Nanobody recognition of the toxin RelG: mutations at the modelled interface

The target is RelG, a toxin from Actinomycetes that belongs to a bacterial toxin–antitoxin system; the chain shown may be one domain of it. The binder is a nanobody of 121 residues. Both chains are numbered sequentially as shown, not by an antibody scheme.

Target sequence: MTSNEPYQVRFQSAARRAISQRLPESVAAAVLEFCAGTLAANPYRVGRCLFGPLTGCHGARRGTYRIIYRIEENTHTVHVLDVDHRADIYRSS

Starting nanobody: QVQLVESGGGLVQAGGSLRLSCAASGFTLRSAITHWYRQAPGKEREWVAAILSSGSFIHYADSVKGRFTISRDNAKNTVYLQMNSLKPEDTAVYYCNVGKFTIRRLYENYWGQGTQVTVSS

This is the structural model for those sequences.
């Protein structure tokens, strides 16, 4: 019964800016590949719920980067909200 | 321009095999995820399988797992769906969908026109 179809992935404005402007090209490419594959396949497993100002979102850690996303079940979509590249972010989830 | 062409469909007896191809032109399949979908008459489109161009990610729908194998040939810019042990229930139009991720557009989906697979008993 249960479909294991990967989620559709959409990028919001902050994530788009990070990928297109702030991140080195090799990092941006790796983030995109992760989002299209592993993240889309099981967004609940690869990340964890966030708290505080990011309540309702999830974060998946890749090296010193964190992909911040929200899962919309009604449309089977992962909305990638931002990509952070700061060491202190990993300590204050 | 960007174009996806499916091929390899046809009429086959139950228990037989077919190999579908999805060939891309106007872009490379690098940094892309390729899906196969199928749609039988009067039914909703059903996801079948997915492969990431790097080969690091492959997933199958439960209904085809163990019978279908998705693969890619990056040199030919083509993704394949090997369908074994075919059943009449596999009769459908099979569609290729490519999710291409680029820094400029980030993530876009492209669809092929489909190829008919008919499995007779």

All structures and outcomes here are computed, not measured: each mutant is judged on a modelled complex and on how favourable its interface is predicted to be.

In the starting model, the nanobody covers a mostly nonpolar surface of the toxin with polar residues at its edges. The framework residues Tyr37, Trp47 and Tyr60 meet the target loop Asn4–Pro6, where CDR1 residue His35 also touches Pro6. CDR2 reaches target residues Glu33, Gly37 and Ala41 through Leu52, Ser54 and Phe57. In CDR3, Phe101, Ile103 and Leu106 lie along the target's helical surface from Arg16 to Ala36, and Leu106 also touches Phe11 on a strand. This starting nanobody is the first working design.

1. The first mutant carries p.Phe57Tyr, in CDR2. It ranks lower than the working design, which is retained. Phe57 rests on the target's Gly37 and Ala41, whereas the model offers no dependable placement for Tyr57, so its contacts cannot be compared. A plausible reason is that the added hydroxyl suits this small, nonpolar patch poorly.

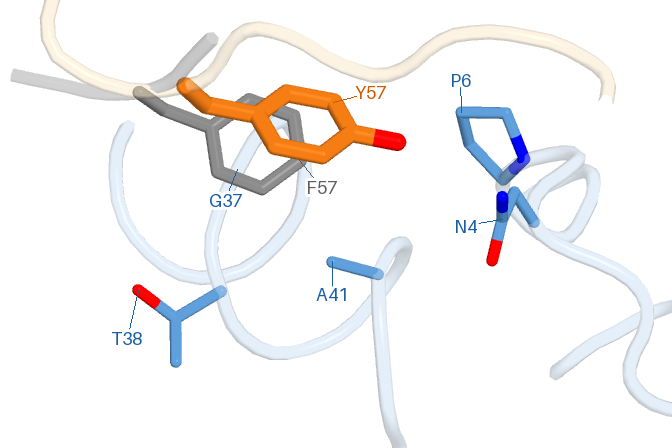
Binder mutation p.Phe57Tyr, old side chain gray and new one orange, with target residues Asn4, Pro6, Gly37, Thr38 and Ala41 in blue. Here and below, any dashes link polar atoms that lie close in one sampled model; some don't hold up in repeat predictions, and the text doesn't count them.

2. The next mutant combines p.Leu52Arg in CDR2 with p.Phe101Ile and p.Ile103Tyr in CDR3. It is expected to hurt binding badly, and the working design is unchanged. The original side chains cover target Glu33 (Leu52), Leu32 to Ala36 (Phe101) and Ser20, Glu25 and Ala28 (Ile103). No trustworthy pose replaces these contacts, so the loss cannot be assigned to any one mutation.

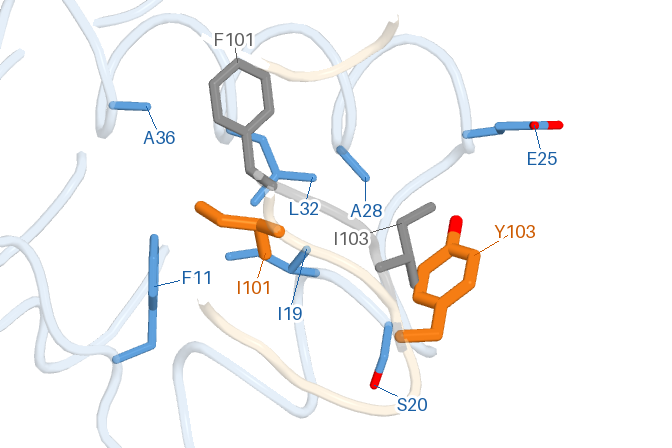
Binder mutations p.Ile103Tyr and p.Phe101Ile near target residues Phe11, Ile19, Ser20, Glu25, Ala28, Leu32 and Ala36.

3. This mutant joins p.Arg30Ser in CDR1 to p.Phe101Tyr and p.Thr102Ser in CDR3. It outperforms the working design in silico by a wide margin and replaces it. Residue 30 has no steady target contact before or after, and residues 101 and 102 keep their old ones. The visible change is at the unmutated Tyr107, which now hydrogen-bonds to the backbone of target Leu32 and Ala36 and rests on Ala36. The gain may come through that tyrosine, but the mutations are not separated.

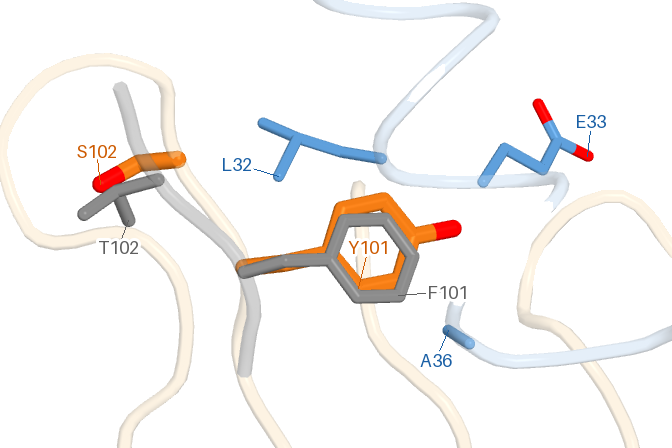
Binder mutations p.Phe101Tyr and p.Thr102Ser near target residues Leu32, Glu33 and Ala36.

4. Here p.Leu52Gly in CDR2 accompanies p.Tyr101Phe and p.Tyr107Leu in CDR3. The mutant comes out level with the working design and is not carried forward. Gly52 gives up Leu52's contact with target Glu33, though the neighbouring Ser53 now hydrogen-bonds to that residue. Phe101 keeps the contacts of Tyr101. Leu107 keeps only Ala36, losing both backbone hydrogen bonds. New contacts, including Leu106 on Leu32, perhaps offset these losses.

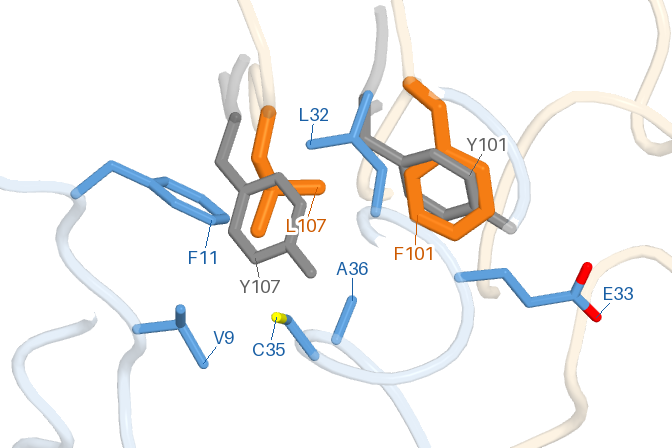
Binder mutations p.Tyr107Leu and p.Tyr101Phe near target residues Val9, Phe11, Leu32, Glu33, Cys35 and Ala36.

5. The mutant with p.Leu52Val, p.Tyr101Arg and p.Ser102Gly shows a large predicted loss, so the working design stands. Tyr101 lies against target Leu32, Glu33 and Ala36, while Ser102 only grazes Leu32. The variant has no reliable pose. A charged arginine probably fits poorly beside Leu32 and Ala36, but the other two mutations may contribute.

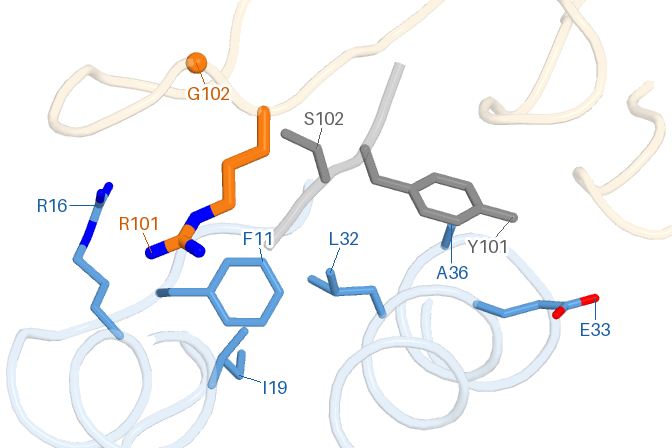
Binder mutations p.Tyr101Arg and p.Ser102Gly, laid onto the earlier design's pose, near target residues Phe11, Arg16, Ile19, Leu32, Glu33 and Ala36.

6. Two mutations, p.Ser56Thr in CDR2 and p.Gly99Asp in CDR3, are tested together. The mutant ranks higher and becomes the working design. Ser56 loses its hydrogen bond to target Glu33, and neither Thr56 nor Asp99 makes a steady contact. Instead, the unmutated Ala50 and Leu52 settle on Pro6, and Leu52 also reaches Ala41, as several contacts with Glu33 disappear. This shift towards nonpolar contacts may explain the gain, though neither mutation can be credited alone.

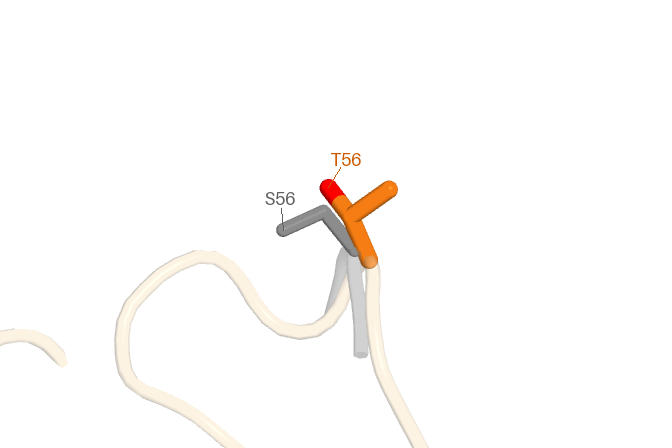
Binder mutation p.Ser56Thr, with the old binder laid onto the new pose and no target residue close enough to be drawn.

7. A mutant pairs p.Leu52Gly with p.Tyr107Ile. It comes out behind in the prediction, and the working design remains. Gly52 abandons Leu52's contacts with target Pro6, Gly37 and Ala41. Ile107 lies on Val9, Phe11 and Ala36 but gives up Tyr107's hydrogen bond to Arg10. His59 and Tyr101 also lose hydrogen bonds to the backbone of Asn4 and Val9. Loss of nonpolar cover at 52 and of polar contact at 107 would both fit the result.

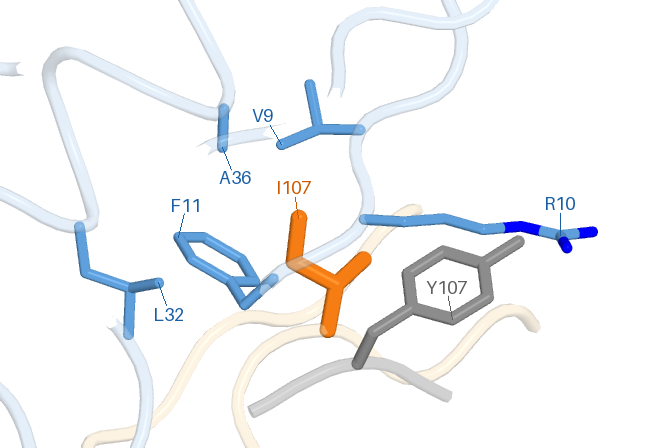
Binder mutation p.Tyr107Ile near target residues Val9, Arg10, Phe11, Leu32 and Ala36.

8. The single mutation p.Phe57Met gives a predicted gain, and the mutant is adopted as the working design. Met57 stays on target Gly37 and Thr38 but leaves Ala41. Its flexible, nonpolar side chain plausibly suits this shallow patch. Elsewhere, Tyr107 exchanges its hydrogen bond to Arg10 for one to Gln8 and gains contact with Phe11.

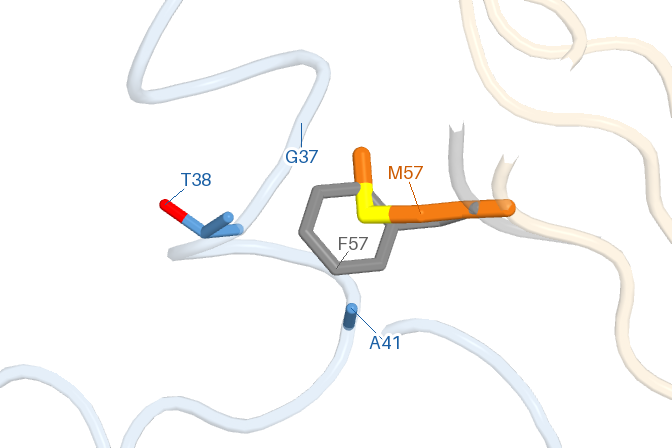
Binder mutation p.Phe57Met near target residues Gly37, Thr38 and Ala41.

9. With p.Asp99Trp alone, the mutant underperforms in silico by a large margin and is set aside. Asp99 only brushes target Gln8, whereas Trp99 lies firmly against it. In the same model, Tyr107 loses both its hydrogen bond to Gln8 and its packing there. The bulky newcomer probably displaces a more useful tyrosine.

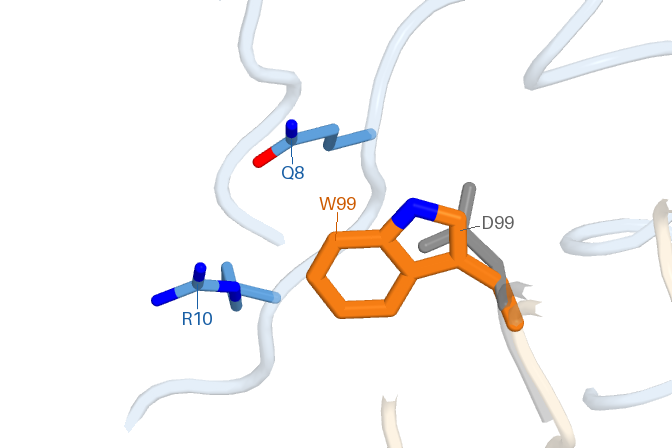
Binder mutation p.Asp99Trp near target residues Gln8 and Arg10.

10. The pair p.Asp99Leu and p.Leu106Gln, both in CDR3, ranks lower, leaving the working design in place. Leu99 gains packing on target Gln8, while Tyr107 loses its packing on Gln8 and Phe11. Gln106 still touches Phe11, Arg16 and Ile19, so contact alone does not account for the drop. A polar amide is likely a poorer partner than leucine for Phe11 and Ile19, but the effects are not separated.

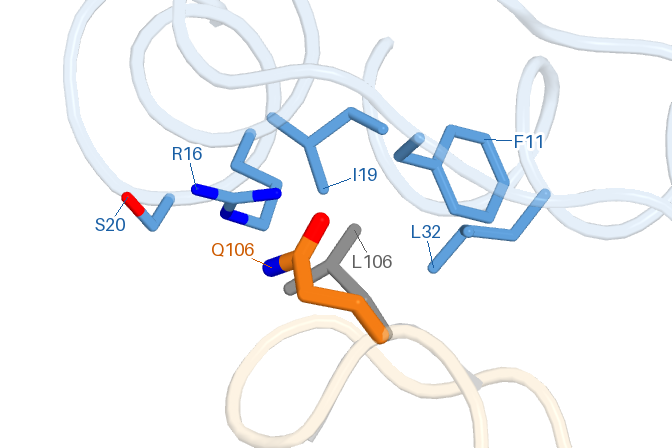
Binder mutation p.Leu106Gln near target residues Phe11, Arg16, Ile19, Ser20 and Leu32.

11. In this mutant, p.Ile33Pro in CDR1, p.Ser54Tyr in CDR2 and p.Tyr107Arg in CDR3 occur together. It is expected to hurt binding, and the working design is kept. Pro33 still touches target Ala36, and Tyr54 only grazes Glu33. Arg107 loses the tyrosine's contacts with Gln8 and Phe11 and sits near Arg10. Repulsion between these like charges is a likely contributor.

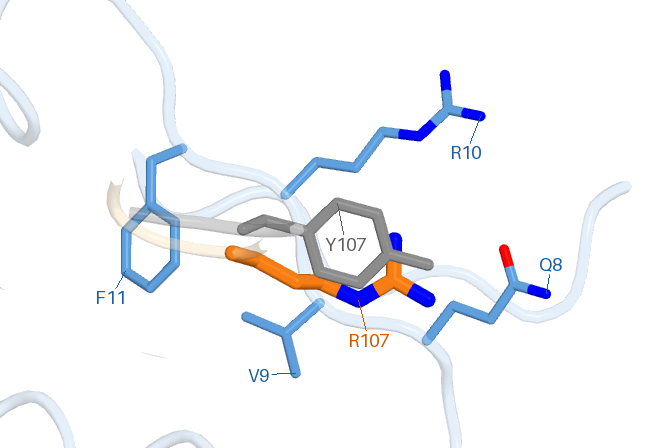
Binder mutation p.Tyr107Arg near target residues Gln8, Val9, Arg10 and Phe11.

12. The combination of p.Ser53Leu, p.Asp99Gln and p.Ile103Val brings a large predicted loss and is not carried forward. Leu53 gains contact with target Glu33 and Ala36, and Gln99 touches Tyr7 and Gln8 only lightly. Val103 keeps Ala28 and Leu32 but no longer reaches Ala29, consistent with its smaller side chain. These changes seem too modest to explain so large a drop.

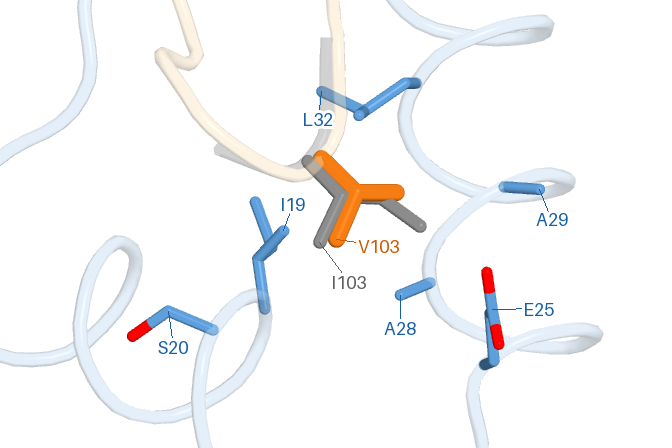
Binder mutation p.Ile103Val near target residues Ile19, Ser20, Glu25, Ala28, Ala29 and Leu32.

13. The mutant p.Leu52Ala with p.Tyr101Phe comes out behind in the prediction, and the working design does not change. Ala52 merely grazes target Ala36, having lost Pro6, Gly37 and Ala41; it is probably too short to cover them. Phe101 keeps its packing on Val9, Phe11 and Ala36 but loses the hydrogen bond to the backbone of Val9. Either mutation could contribute.

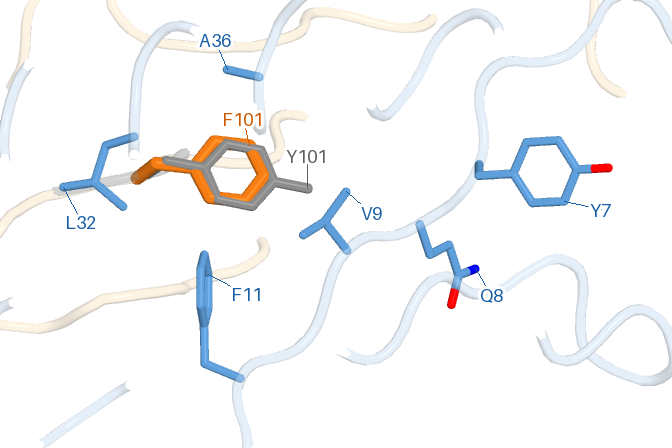
Binder mutation p.Tyr101Phe near target residues Tyr7, Gln8, Val9, Phe11, Leu32 and Ala36.

14. Tested alone, p.Tyr107Gly is expected to hurt binding severely, so the working design holds. The tyrosine's hydrogen bond to target Gln8 and its packing on Gln8, Arg10 and Phe11 give way to faint touches on Arg10 and Arg16. Asp99 gains a salt bridge with Arg10, but this evidently does not compensate. With no side chain, glycine leaves the site largely uncovered.

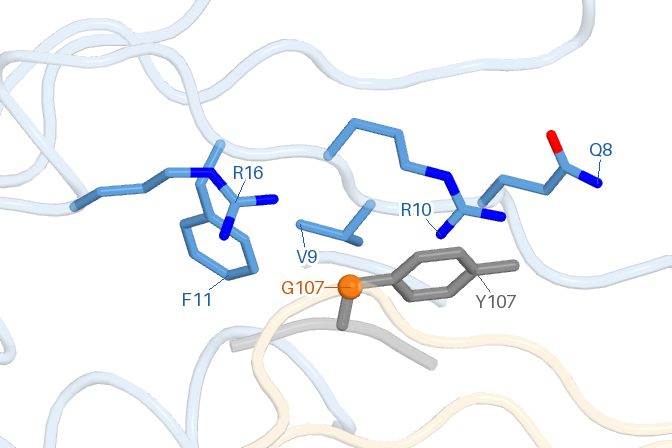
Binder mutation p.Tyr107Gly near target residues Gln8, Val9, Arg10, Phe11 and Arg16.

15. Next come p.Ser102Val and p.Tyr107Phe, a pair that underperforms in silico by a wide margin and is rejected. Val102 grazes target Leu32 much as Ser102 does. Phe107 retains the aromatic ring and its contact with Arg10, but loses Gln8 and Phe11. Without a hydroxyl it cannot hydrogen-bond to Gln8, a plausible part of the loss, although Val102 is not excluded.

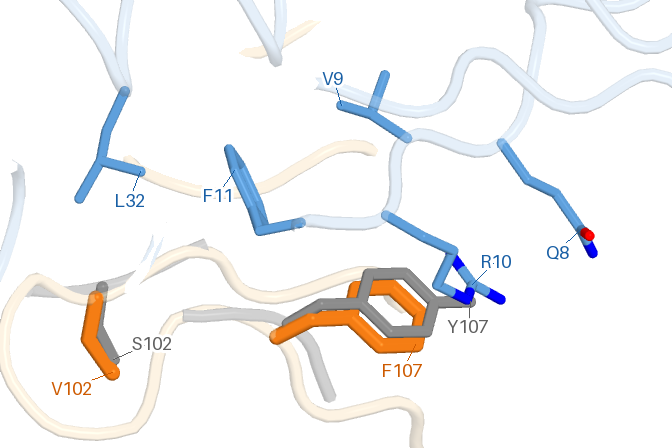
Binder mutations p.Tyr107Phe and p.Ser102Val near target residues Gln8, Val9, Arg10, Phe11 and Leu32.

16. A triple mutant carries p.Ala50Val, p.Leu52Met and p.Ser102Asn. It ranks far lower, and the working design is retained. Val50 still rests on target Pro6, Met52 keeps Pro6 and Gly37 but not Ala41, and Asn102 only grazes Leu32. His59 also loses its hydrogen bond to the backbone of Asn4 and its contact with Ala41. The contacts explain the size of this loss only in part.

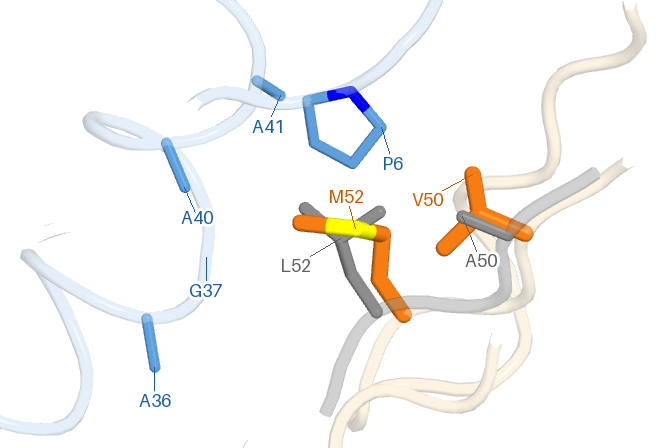
Binder mutations p.Leu52Met and p.Ala50Val near target residues Pro6, Ala36, Gly37, Ala40 and Ala41.

17. The mutant p.Leu52Val with p.Leu106Asp shows a large predicted loss and does not replace the working design. Val52 keeps target Gly37 but loses Pro6 and Ala41. Asp106 forms a salt bridge with Arg16, yet gives up Phe11 and Ile19. A charged group probably cannot replace leucine against those nonpolar side chains, though the shorter Val52 may also matter.

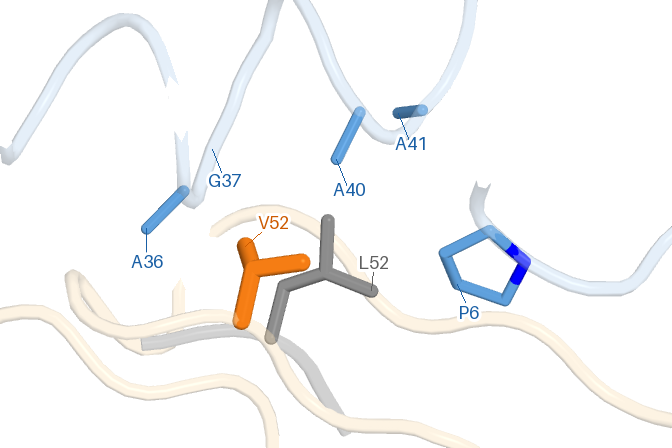
Binder mutation p.Leu52Val near target residues Pro6, Ala36, Gly37, Ala40 and Ala41.

The best design overall is therefore the mutant adopted with p.Phe57Met. Relative to the starting nanobody it also carries p.Arg30Ser, p.Ser56Thr, p.Gly99Asp, p.Phe101Tyr and p.Thr102Ser, and its predicted gain over that start is large.

Final nanobody: QVQLVESGGGLVQAGGSLRLSCAASGFTLSSAITHWYRQAPGKEREWVAAILSSGTMIHYADSVKGRFTISRDNAKNTVYLQMNSLKPEDTAVYYCNVDKYSIRRLYENYWGQGTQVTVSS

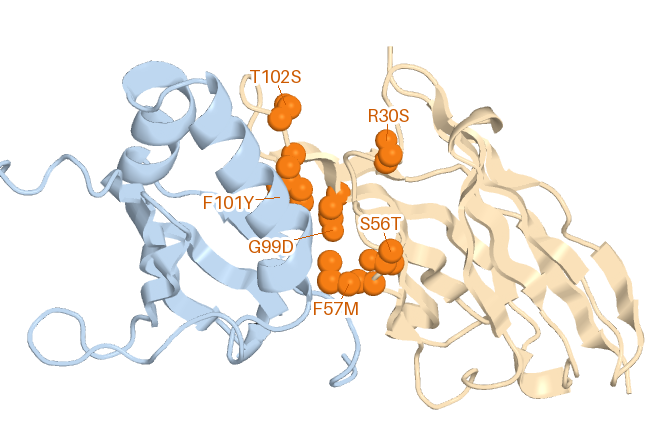
The whole final complex, target pale blue and binder pale orange, with the side chains that differ from the start as orange spheres.

For this target, the predictions favor a nonpolar centre with selected polar contacts around it. At the target loop Asn4–Pro6, the final model uses Tyr37, Trp47, His59, Tyr60 and Asp62 for polar or packing contacts, while His35 and Ala50 touch Pro6. Most of these positions are never mutated, so their individual importance remains untested.

In CDR2, a flexible nonpolar side chain is favored at 57, where methionine ranks above phenylalanine and tyrosine ranks below it. Leucine at 52 covers Pro6, Gly37 and Ala41. No replacement there improves the prediction, but each is tested alongside other mutations, and one glycine combination comes out level.

In CDR3, Tyr107 has the clearest support: its change to glycine alone is strongly unfavorable in the final background. An aromatic ring with a hydroxyl appears useful against Gln8, Arg10 and Phe11, although a leucine combination comes out level in an earlier background. Tyr101 is retained, but the benefit of its hydroxyl is uncertain. Nonpolar residues at 103 and 106 suit the helical surface and Phe11, with the evidence coming only from combinations. At 99, a small acidic residue is preferable to tryptophan; the leucine and glutamine results are less clear because other mutations accompany them.

What the predictions advise against is bulk at 99 that disturbs Tyr107, positive charge near Arg10, and polar or charged replacements for Leu106, even when a new salt bridge forms.